Mutations in a nanobody directed at NADH-quinone oxidoreductase

A methionine, set on a helix beside a phenylalanine, marks the site examined here on NADH-quinone oxidoreductase from a Candidatus Rokubacteria bacterium. The binder is a nanobody (VHH) of 124 residues. All structures and outcomes come from computation, and none has been measured experimentally.

Target sequence, possibly one domain of the protein: MTAADARARIQERFGVDAVADGGLGVTLPRDRWQEFARFAHDELGCRYFNWLSAVDWQDQGLEVLCRLENLDAPLVVAMRTRLPAGQTRCPSLTSLYRGANWMERECYDMFGIVFEGHPDLRRILLSDDWEGYPLRKDYAVDTPLAPYR

Starting nanobody sequence: EVQLVESGGGLVQPGGSLRLSCAASGRTSSTISMGWYRQAPGKGRELVAGIYKANGRTGYADSVKGRFTISRDNAKNTLYLQMNSLRPEDTAVYYCAFLDLITTPRPRELVYYWGQGTLVTVSS

In silico complex, binder last:
């Protein structure tokens, strides 16, 4: 599958025009995040998970980024989603990519992004010292029920 | 930009030990955490162990807890992974990664920098 073929399929299925820049870049609303990742995995052959990360645009909200690859084509797909200002929830990709588990935890640790459906968001990199302030502050600021014990 | 070079991999028998090193060069002032990841054939990368720079807190994957120890030498800008009681399922390419928080006037970005990897083979 060429990048042009993949771009055409993305346009047909999701109604978005992927930006060609050394691969395909796609911006998606949060509620289509997991759906697109499944499409990339199953339809574009992007079975190889490279990385997932985040950007804090401060008063303009948070952004989640993920890079996927079809090694056989080859094809690189970069997907991104902007969370609405003041919101920190994003669907987890761990059901499709095991590698997402750890990197979603790091984004949670640093920016308080809660990945819905993640099997164990609370126990990466920290042990008895979990009372680390960055996670609680970021989570508390964005979550209406932040004071949960 | 940071450059990372891993060393210390090799062939070892089950129950054996290895110590991996990751030498960092370039600017590390933006680094907030460091870690060891591994990738077995046909699998994605997974975290093995991580350490936060600011407070020294560590974390381990359940599969290596009690057997592996992450440490660092700030003077040498070097990250270590002591691997004891090695098992065949620990066979993988091990990567050092530094997670940087890059601050510009507008965004703060989490960016991973990776080494080239060092192969660990646990086999009779």
């Amino acid at each position: 599958m060429t990048a042009a073929d993949a771009r055409a399929r993305i346009q047909e299925r999701f109604g978005v025009d992927a930006v060609a820049d050394g691969g395909l870049g796609v911006t998606l609303p949060r509620d289509r995040w997991q759906e697109f990742a499944r499409f990339a995995h199953d339809e574009l052959g992007c079975r190889y998970f490279n990385w997932l990360s985040a950007v804090d645009w401060q008063d303009q909200g948070l952004e989640v980024l993920c890079r996927l690859e079809n090694l056989d084509a080859p094809l690189v797909v970069a997907m991104r989603t902007r969370l609405p200002a003041g919101q920190t929830r994003c669907p987890s990709l761990t059901s499709l990519y095991r590698g997402a588990n750890w990197m979603e935890r790091e984004c949670y640790d640093m920016f308080g992004i809660v990945f819905e459906g993640h099997p164990d968001l609370r126990r990466i990199l920290l042990s008895d010292d979990w009372e680390g302030y960055p996670l609680r502050k970021d989570y508390a600021v964005d979550t209406p029920l932040a004071p949960y014990r | 930009e940071v450059q990372l070079v891993e060393s210390g991999g090799g062939l070892v028998q089950p129950g054996g030990s290895l110590r991996l090193s990751c030498a960092a060069s370039g600017r590390t002032s933006s680094t907030i955490s460091m870690g060891w990841y591994r990738q077995a054939p046909g699998k994605g990368r997974e975290l093995v162990a991580g350490i936060y720079k600011a407070n020294g807190r560590t974390g381990y994957a359940d599969s290596v807890k009690g057997r592996f120890t992450i440490s660092r030498d700030n003077a040498k800008n070097t990250l270590y992974l002591q691997m004891n009681s090695l098992r065949p399922e620990d066979t993988a390419v091990y990567y050092c990664a530094f997670l940087d928080l890059i601050t510009t006037p507008r965004p703060r970005e989490l960016v991973y920098y990776w080494g080239q990897g060092t192969l660990v083979t646990v086999s009779s």

Residues are numbered sequentially along each chain, not by an antibody scheme. In the starting model, the nanobody's CDR3 runs along the target strand from Ser53 to Trp57, while CDR1, CDR2 and framework residues cover the helix bearing target Trp102, Met103, Glu106 and Met110. All mutations are in the nanobody. Each mutant is made from and compared with the reference, the best design up to that point.

Ile32Leu, in CDR1, is predicted to bind much more weakly. Ile32 packs against target Met110, whereas the leucine mutant cannot be placed reliably on the target. The two side chains are equal in size, which suggests that the branch near the backbone of isoleucine matters to the fit or to the shape of the loop.

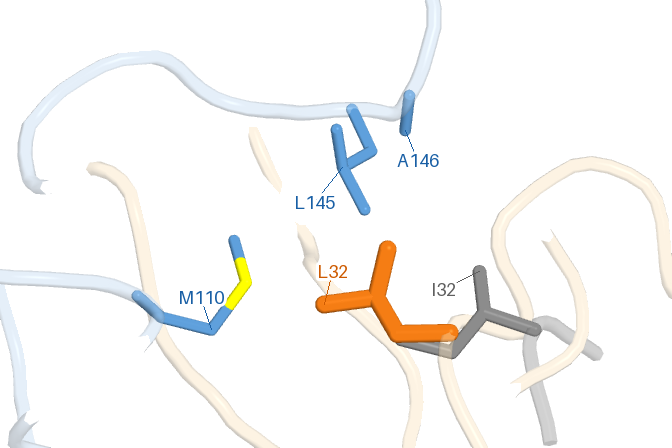
Ile32Leu near target Met110, Leu145 and Ala146, with the old side chain in gray, the new one in orange and target residues in blue. Throughout, dashed lines are the polar contacts of just the one model drawn; the discussion ignores those that don't recur across predictions.

Pro105Val, in CDR3, is also predicted to bind far more weakly. The proline only grazes target Gln58, yet with valine no dependable binding mode emerges. So slight a contact does not explain the loss; the proline ring may instead restrain the loop in a useful conformation.

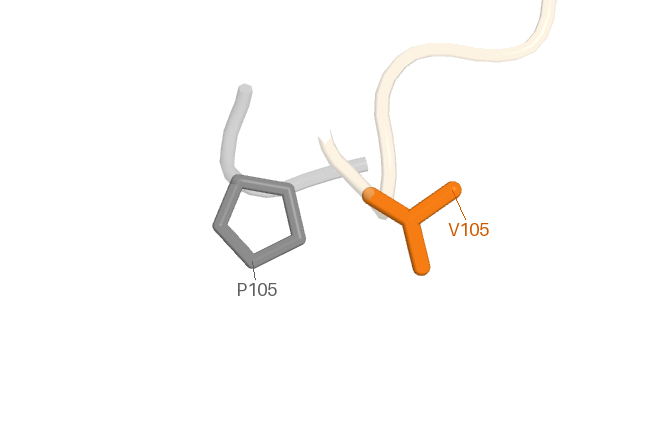
Pro105Val, with the mutant laid onto the earlier design's pose and no target residue close enough to be drawn.

With Leu101Gln, in CDR3, predicted binding is much weaker. Leu101 makes only marginal contact with target Phe111, and the position of the mutant on the target is uncertain. A polar amide is plausibly a poor substitute for a hydrocarbon side chain beside this aromatic ring.

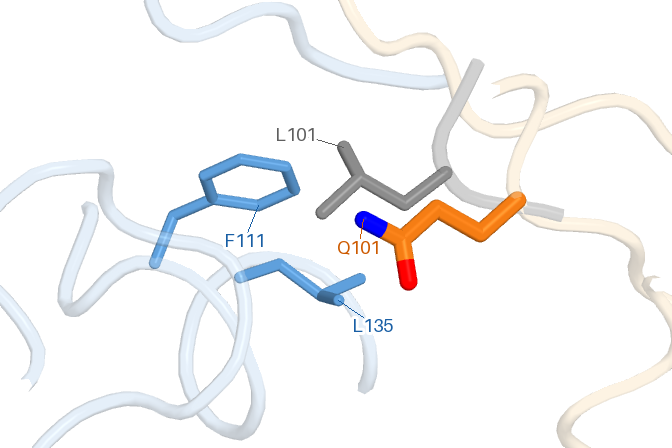
Leu101Gln near target Phe111 and Leu135.

Pro107Thr, further along CDR3, leaves predicted binding about the same. Threonine lies against target Val55 and Trp57 just as proline does. The ring thus appears dispensable at this position, where another compact side chain can cover the same surface.

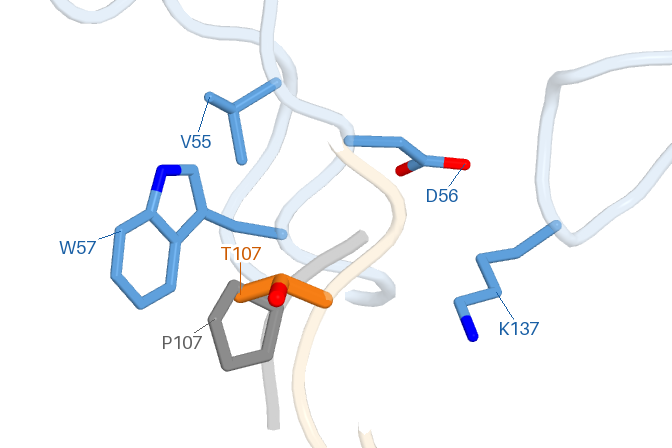
Pro107Thr beside target Val55, Asp56, Trp57 and Lys137.

The CDR3 mutant Arg108His is predicted to bind much more weakly. Arg108 packs against target Asp56, forms a salt bridge with it and pairs with it through a main-chain hydrogen bond. The histidine mutant yields no convincing model of the complex. Shorter, stiffer and mostly uncharged, histidine probably cannot reproduce the reach or the charge of arginine.

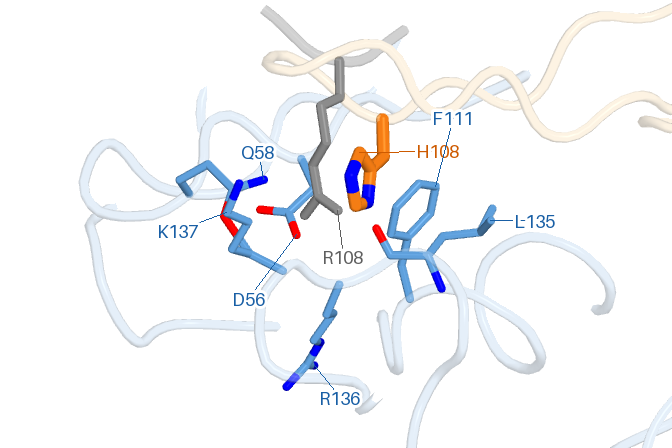
Arg108His among target Asp56, Gln58, Phe111, Leu135, Arg136 and Lys137.

Arg57Glu, in CDR2, gives far weaker predicted binding. The arginine just brushes target Leu125 and Leu126, and the mutant has no well-defined placement. The direct contacts say little about why, but the reversed charge may be repelled by nearby target Asp129 and Glu131.

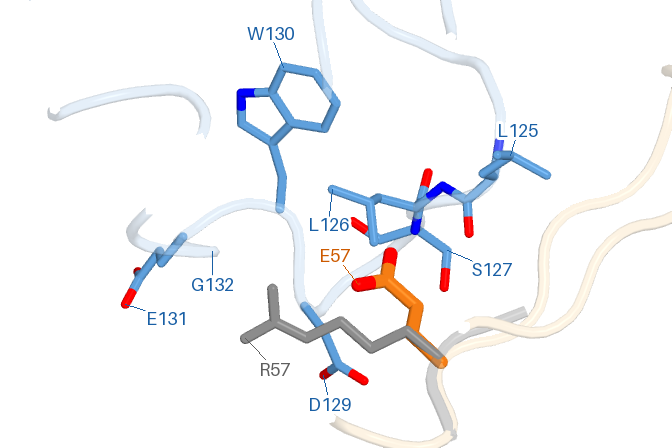
Arg57Glu, with the mutant laid onto the earlier design's pose, near the target segment from Leu125 to Gly132.

Pro107Ala is predicted to bind more tightly and becomes the reference. Alanine keeps the packing on target Trp57 and gives up that on target Val55. The gain therefore does not come from added contact at this position. Since threonine brings no such benefit, a likely explanation is that the smaller side chain lets CDR3 settle more comfortably against the strand.

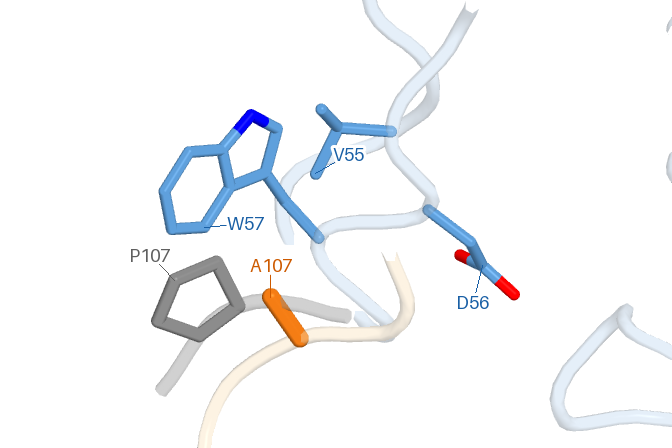
Pro107Ala beside target Val55, Asp56 and Trp57.

Ala107Glu is predicted to bind far more weakly than this new reference. Where alanine rests on target Trp57, glutamate leaves the complex without a trustworthy model. It adds both bulk and negative charge next to a hydrophobic patch and to target Asp56, and either could be responsible.

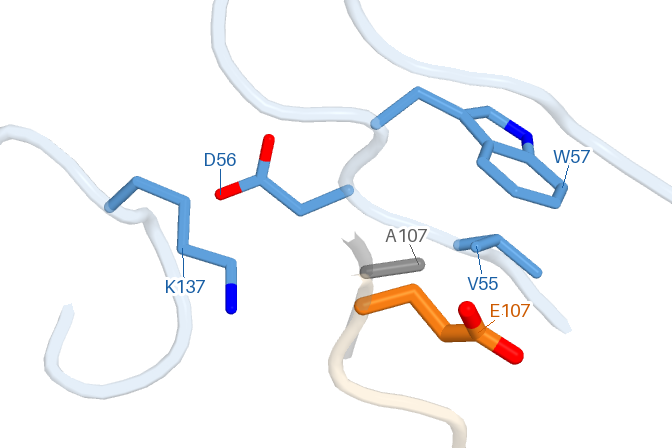
Ala107Glu beside target Val55, Asp56, Trp57 and Lys137.

For Leu99Phe, at the base of CDR3, predicted binding is much weaker. Leucine packs against target Glu106, which phenylalanine scarcely reaches despite its size. Elsewhere, nanobody Leu110 loses its packing on target Met110. Nanobody Arg108 gains a hydrogen bond to the backbone of target Arg136, and nanobody Tyr112 gains packing on target Trp51 and a hydrogen bond to the backbone of target Leu52. The ring seems to rearrange CDR3, and the new contacts do not make up for the change.

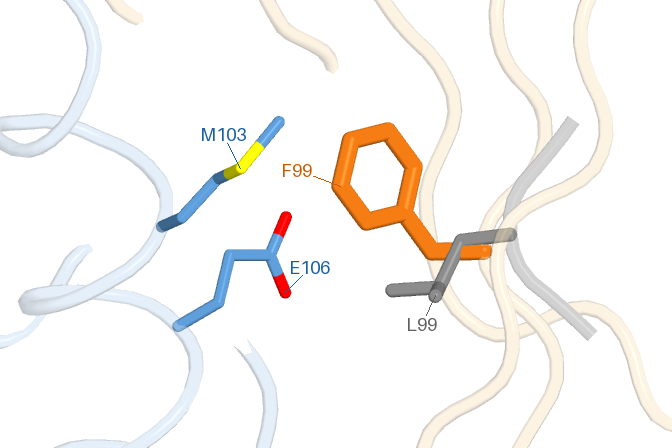
Leu99Phe near target Met103 and Glu106.

Ala107Leu is predicted to bind more weakly. Leucine keeps the contact with target Trp57 and restores that with target Val55, and a hydrogen bond appears between framework Gln39 and target Tyr48. More contact is evidently no advantage here. Alanine fares better than proline, threonine, leucine and glutamate, consistent with a position that favors a very small side chain.

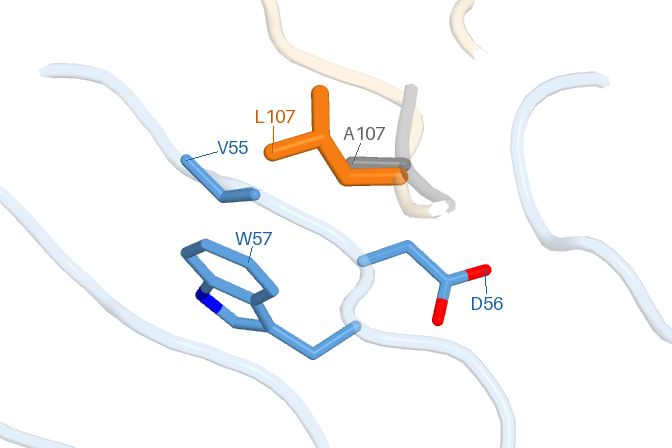
Ala107Leu beside target Val55, Asp56 and Trp57.

The double mutant Ser33Arg and Tyr52Trp, in CDR1 and CDR2 respectively, is predicted to bind much more weakly. Ser33 hydrogen-bonds to target Glu106, while arginine packs against that residue and forms a salt bridge. Tyr52 lies on target Met110 and Leu125, while tryptophan leaves the methionine and lies on target Leu125 and Leu126. The nanobody also shifts on the target. Two larger side chains may be more than the original fit can hold, even with a new salt bridge, but their separate effects are unknown.

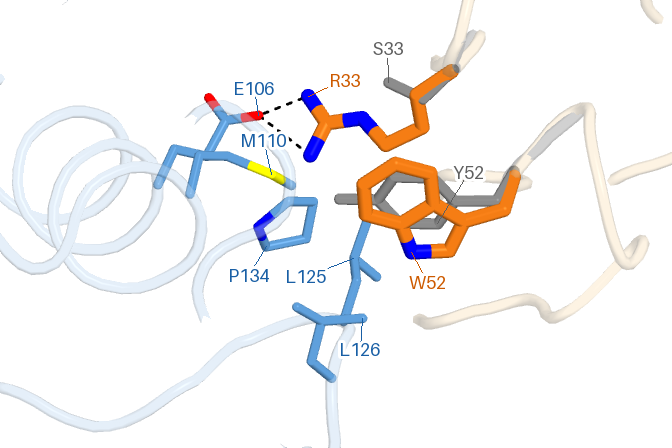
Ser33Arg and Tyr52Trp, with the old binder laid onto the new pose, near target Glu106, Met110, Leu125, Leu126 and Pro134.

Leu101Trp likewise gives far weaker predicted binding. In the current reference Leu101 packs on target Leu135, and tryptophan does the same, so the contacts do not account for the result. As both glutamine and tryptophan fare poorly, the position may need a side chain that is both nonpolar and moderate in size.

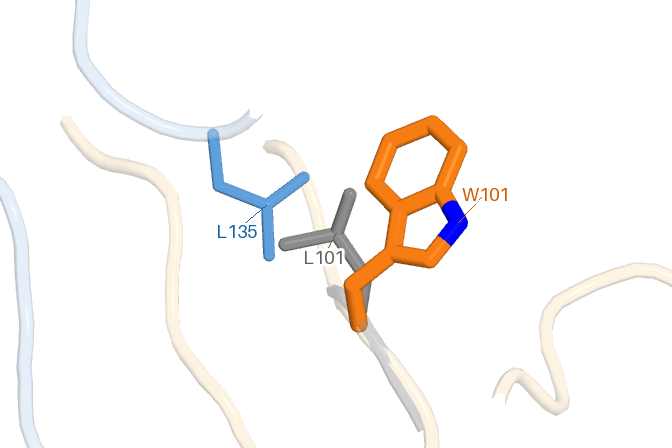
Leu101Trp beside target Leu135.

Tyr52Leu combined with Arg108Met is predicted to bind more weakly. Leu52 of the nanobody packs on target Ile124 in place of target Met110 and Leu125. In this reference Arg108 packs on target Leu135 and hydrogen-bonds to its backbone; methionine loses both interactions and lies on target Asp56 and Phe111 instead. The main-chain bond to target Asp56 survives, and nanobody Leu110 gains contact with target Cys107. Loss of the aromatic ring, of the arginine's polar head or of both could explain the decline.

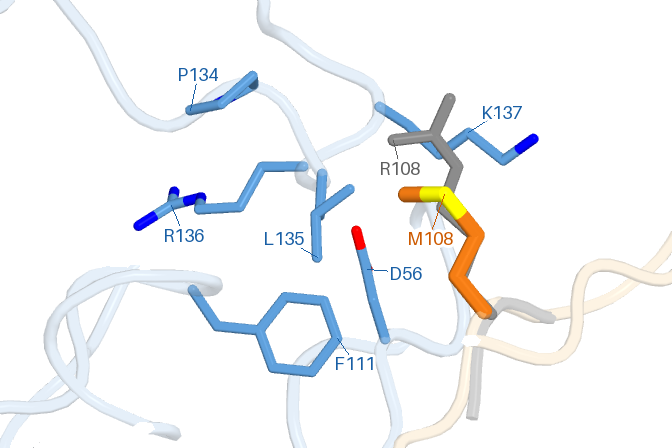
Arg108Met, one of the two mutations, near target Asp56, Phe111, Pro134, Leu135, Arg136 and Lys137.

Asn55Arg, in CDR2, is predicted to bind more weakly. Asparagine lightly touches target Leu125 and Leu126, and arginine trades these for equally faint contacts with target Trp130 and Leu145. Neither set clearly explains the outcome, though the long, charged side chain finds no acidic partner.

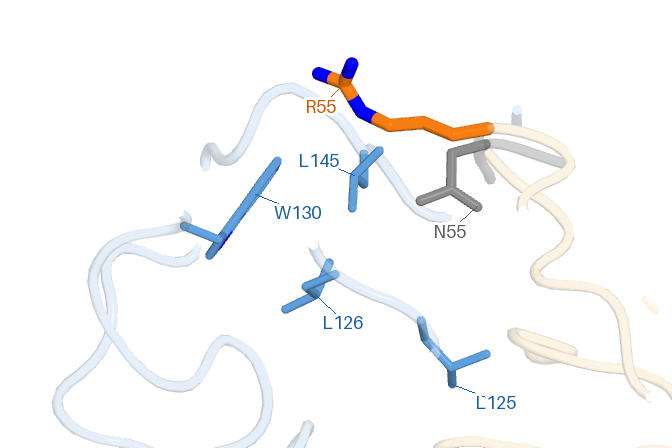
Asn55Arg near target Leu125, Leu126, Trp130 and Leu145.

Glu109Arg, in CDR3, is predicted to bind more tightly and is carried forward in the reference. Glutamate packs on target Val55 alone, whereas arginine extends over both Val55 and Trp57. Nanobody Asn55 also gains packing on target Leu125, and nanobody Leu110 on target Cys107. Arginine suits a tryptophan neighbor because its long chain and flat, positive head can lie along the indole ring. Removing a negative charge from the vicinity of target Asp56 may help as well.

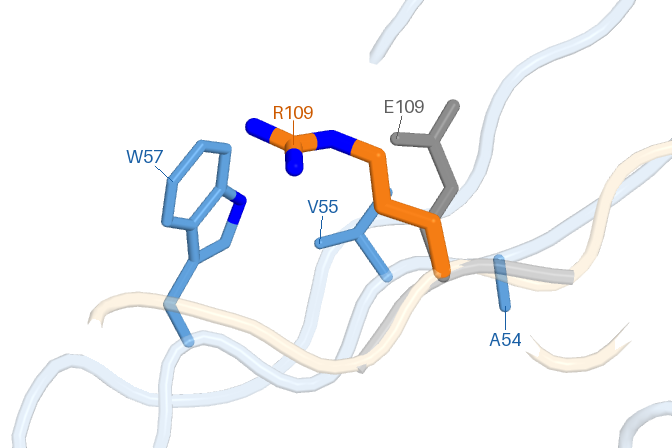
Glu109Arg beside target Ala54, Val55 and Trp57.

With Leu99Ala, predicted binding is weaker. Alanine hardly touches target Glu106, on which leucine packs. Nanobody Asn55 comes away from target Leu125, and nanobody Arg57 and Arg108 lose hydrogen bonds to the backbones of target Ile124 and Leu135, respectively. Framework Arg45 gains packing and a hydrogen bond with target Tyr48, without making up the deficit. Both a larger and a smaller residue at position 99 loosen the contact with Glu106, suggesting that leucine is well matched to the space.

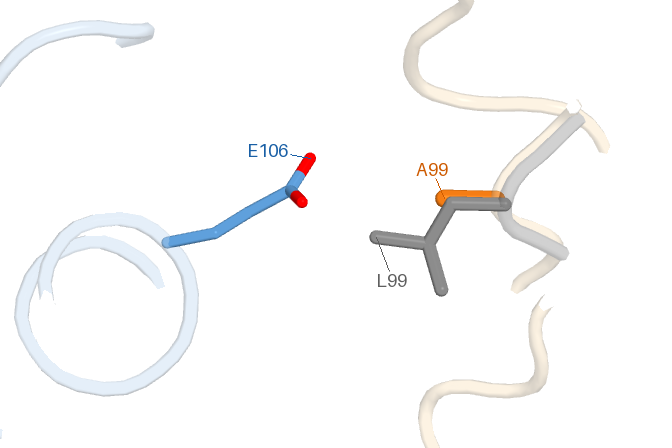
Leu99Ala beside target Glu106.

Leu110Met, in CDR3, leaves predicted binding essentially unchanged, and the reference keeps leucine. Both residues hydrogen-bond through their backbone to target Ser53 and Ala54 and pack against target Cys107, Met110 and Phe111. Methionine also reaches target Glu106, and nanobody Pro105 gains a backbone hydrogen bond to target Gln58. The pocket appears to accept either aliphatic shape, with no clear benefit from the added contacts.

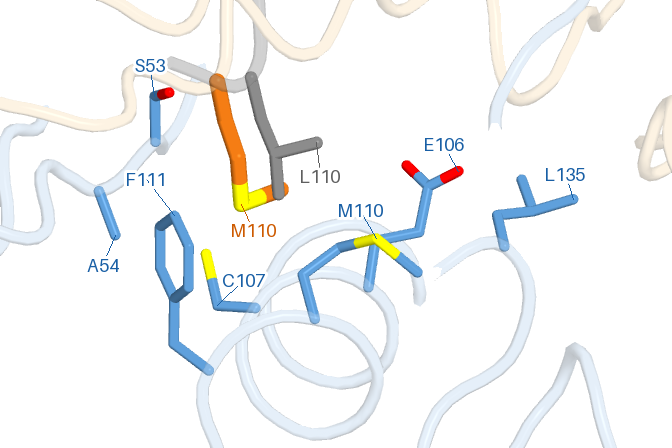
Leu110Met among target Ser53, Ala54, Glu106, Cys107, Met110, Phe111 and Leu135.

Asp100Val together with Leu110Met, both in CDR3, is predicted to bind more tightly, and the pair is retained. Neither aspartate nor valine at position 100 makes a persistent contact with the target. The methionine keeps the backbone bonds and packing of leucine and adds packing on target Ala54 and Glu106, while nanobody Tyr112 gains contact with target Ser53. In CDR2, Asn55 loses its packing and hydrogen bond with target Leu125, and Arg57 loses its bond to the backbone of target Ile124. Because Leu110Met alone is neutral, the gain seems to need Asp100Val, which may alter the loop's conformation or remove an unfavorable charge. Whether valine would help without the methionine is untested.

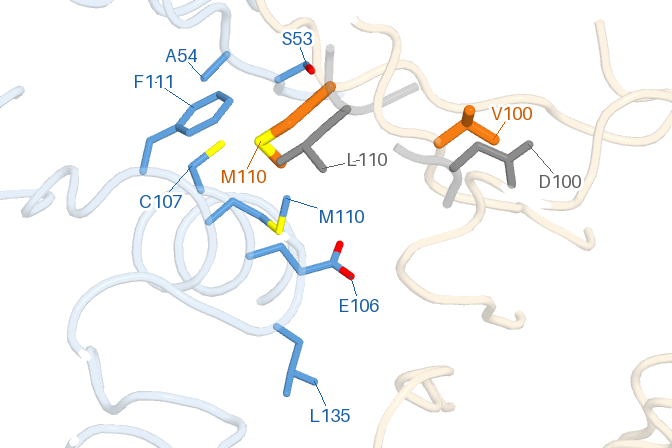
Leu110Met and Asp100Val, shown with target Ser53, Ala54, Glu106, Cys107, Met110, Phe111 and Leu135.

This mutant is the best design overall. It carries Asp100Val, Pro107Ala, Glu109Arg and Leu110Met, all in CDR3, has a confidently modelled interface and is predicted to bind far more tightly than the starting nanobody.

Final nanobody sequence: EVQLVESGGGLVQPGGSLRLSCAASGRTSSTISMGWYRQAPGKGRELVAGIYKANGRTGYADSVKGRFTISRDNAKNTLYLQMNSLRPEDTAVYYCAFLVLITTPRARRMVYYWGQGTLVTVSS

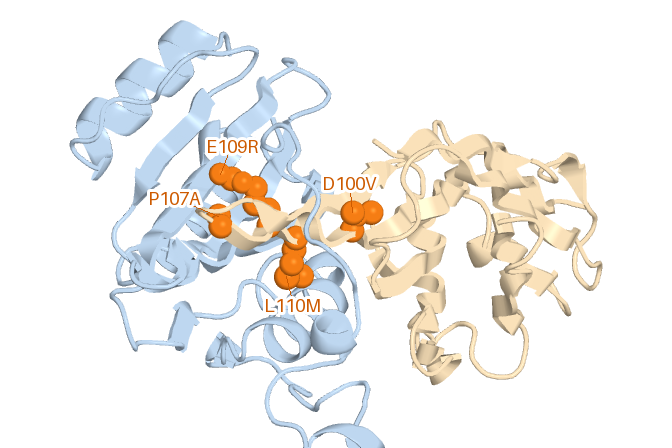
The whole final complex, with the target in pale blue, the nanobody in pale orange and the side chains that differ from the start as orange spheres.

The predictions favor a binder whose CDR3 pairs with the target strand through backbone hydrogen bonds, from nanobody position 108 to target Asp56 and from position 110 to target Ser53 and Ala54. Along this stretch they favor alanine at 107, arginine at 108 for its salt bridge with target Asp56, and arginine at 109 across target Val55 and Trp57. Either leucine or methionine at 110 fills the pocket formed by target Cys107, Met110 and Phe111, and methionine does best when accompanied by valine at 100.

Against the target helix, the favored nanobody side chains are medium-sized and aliphatic: Ile32 on target Met110, Leu99 on target Glu106, and Leu101 on target Met110 and Phe111. In the final model, nanobody Ser33 and Tyr112 hydrogen-bond to target Glu106, and Tyr52 to target Asp109. Framework Tyr37, Leu47 and Trp114 cover target Trp102 and Met103, and framework Glu46 forms a salt bridge with target Arg98, although these framework residues are not probed by mutation.

The predictions argue against large aromatic residues at nanobody positions 99 and 101, alanine at 99, glutamine at 101, long side chains at 55 and 107, and negative charge at 57, 107 and 109. They also discourage casual replacement of Ile32, Pro105 or Arg108, since even a modest substitution, or one at a residue with little target contact, can sharply weaken predicted binding.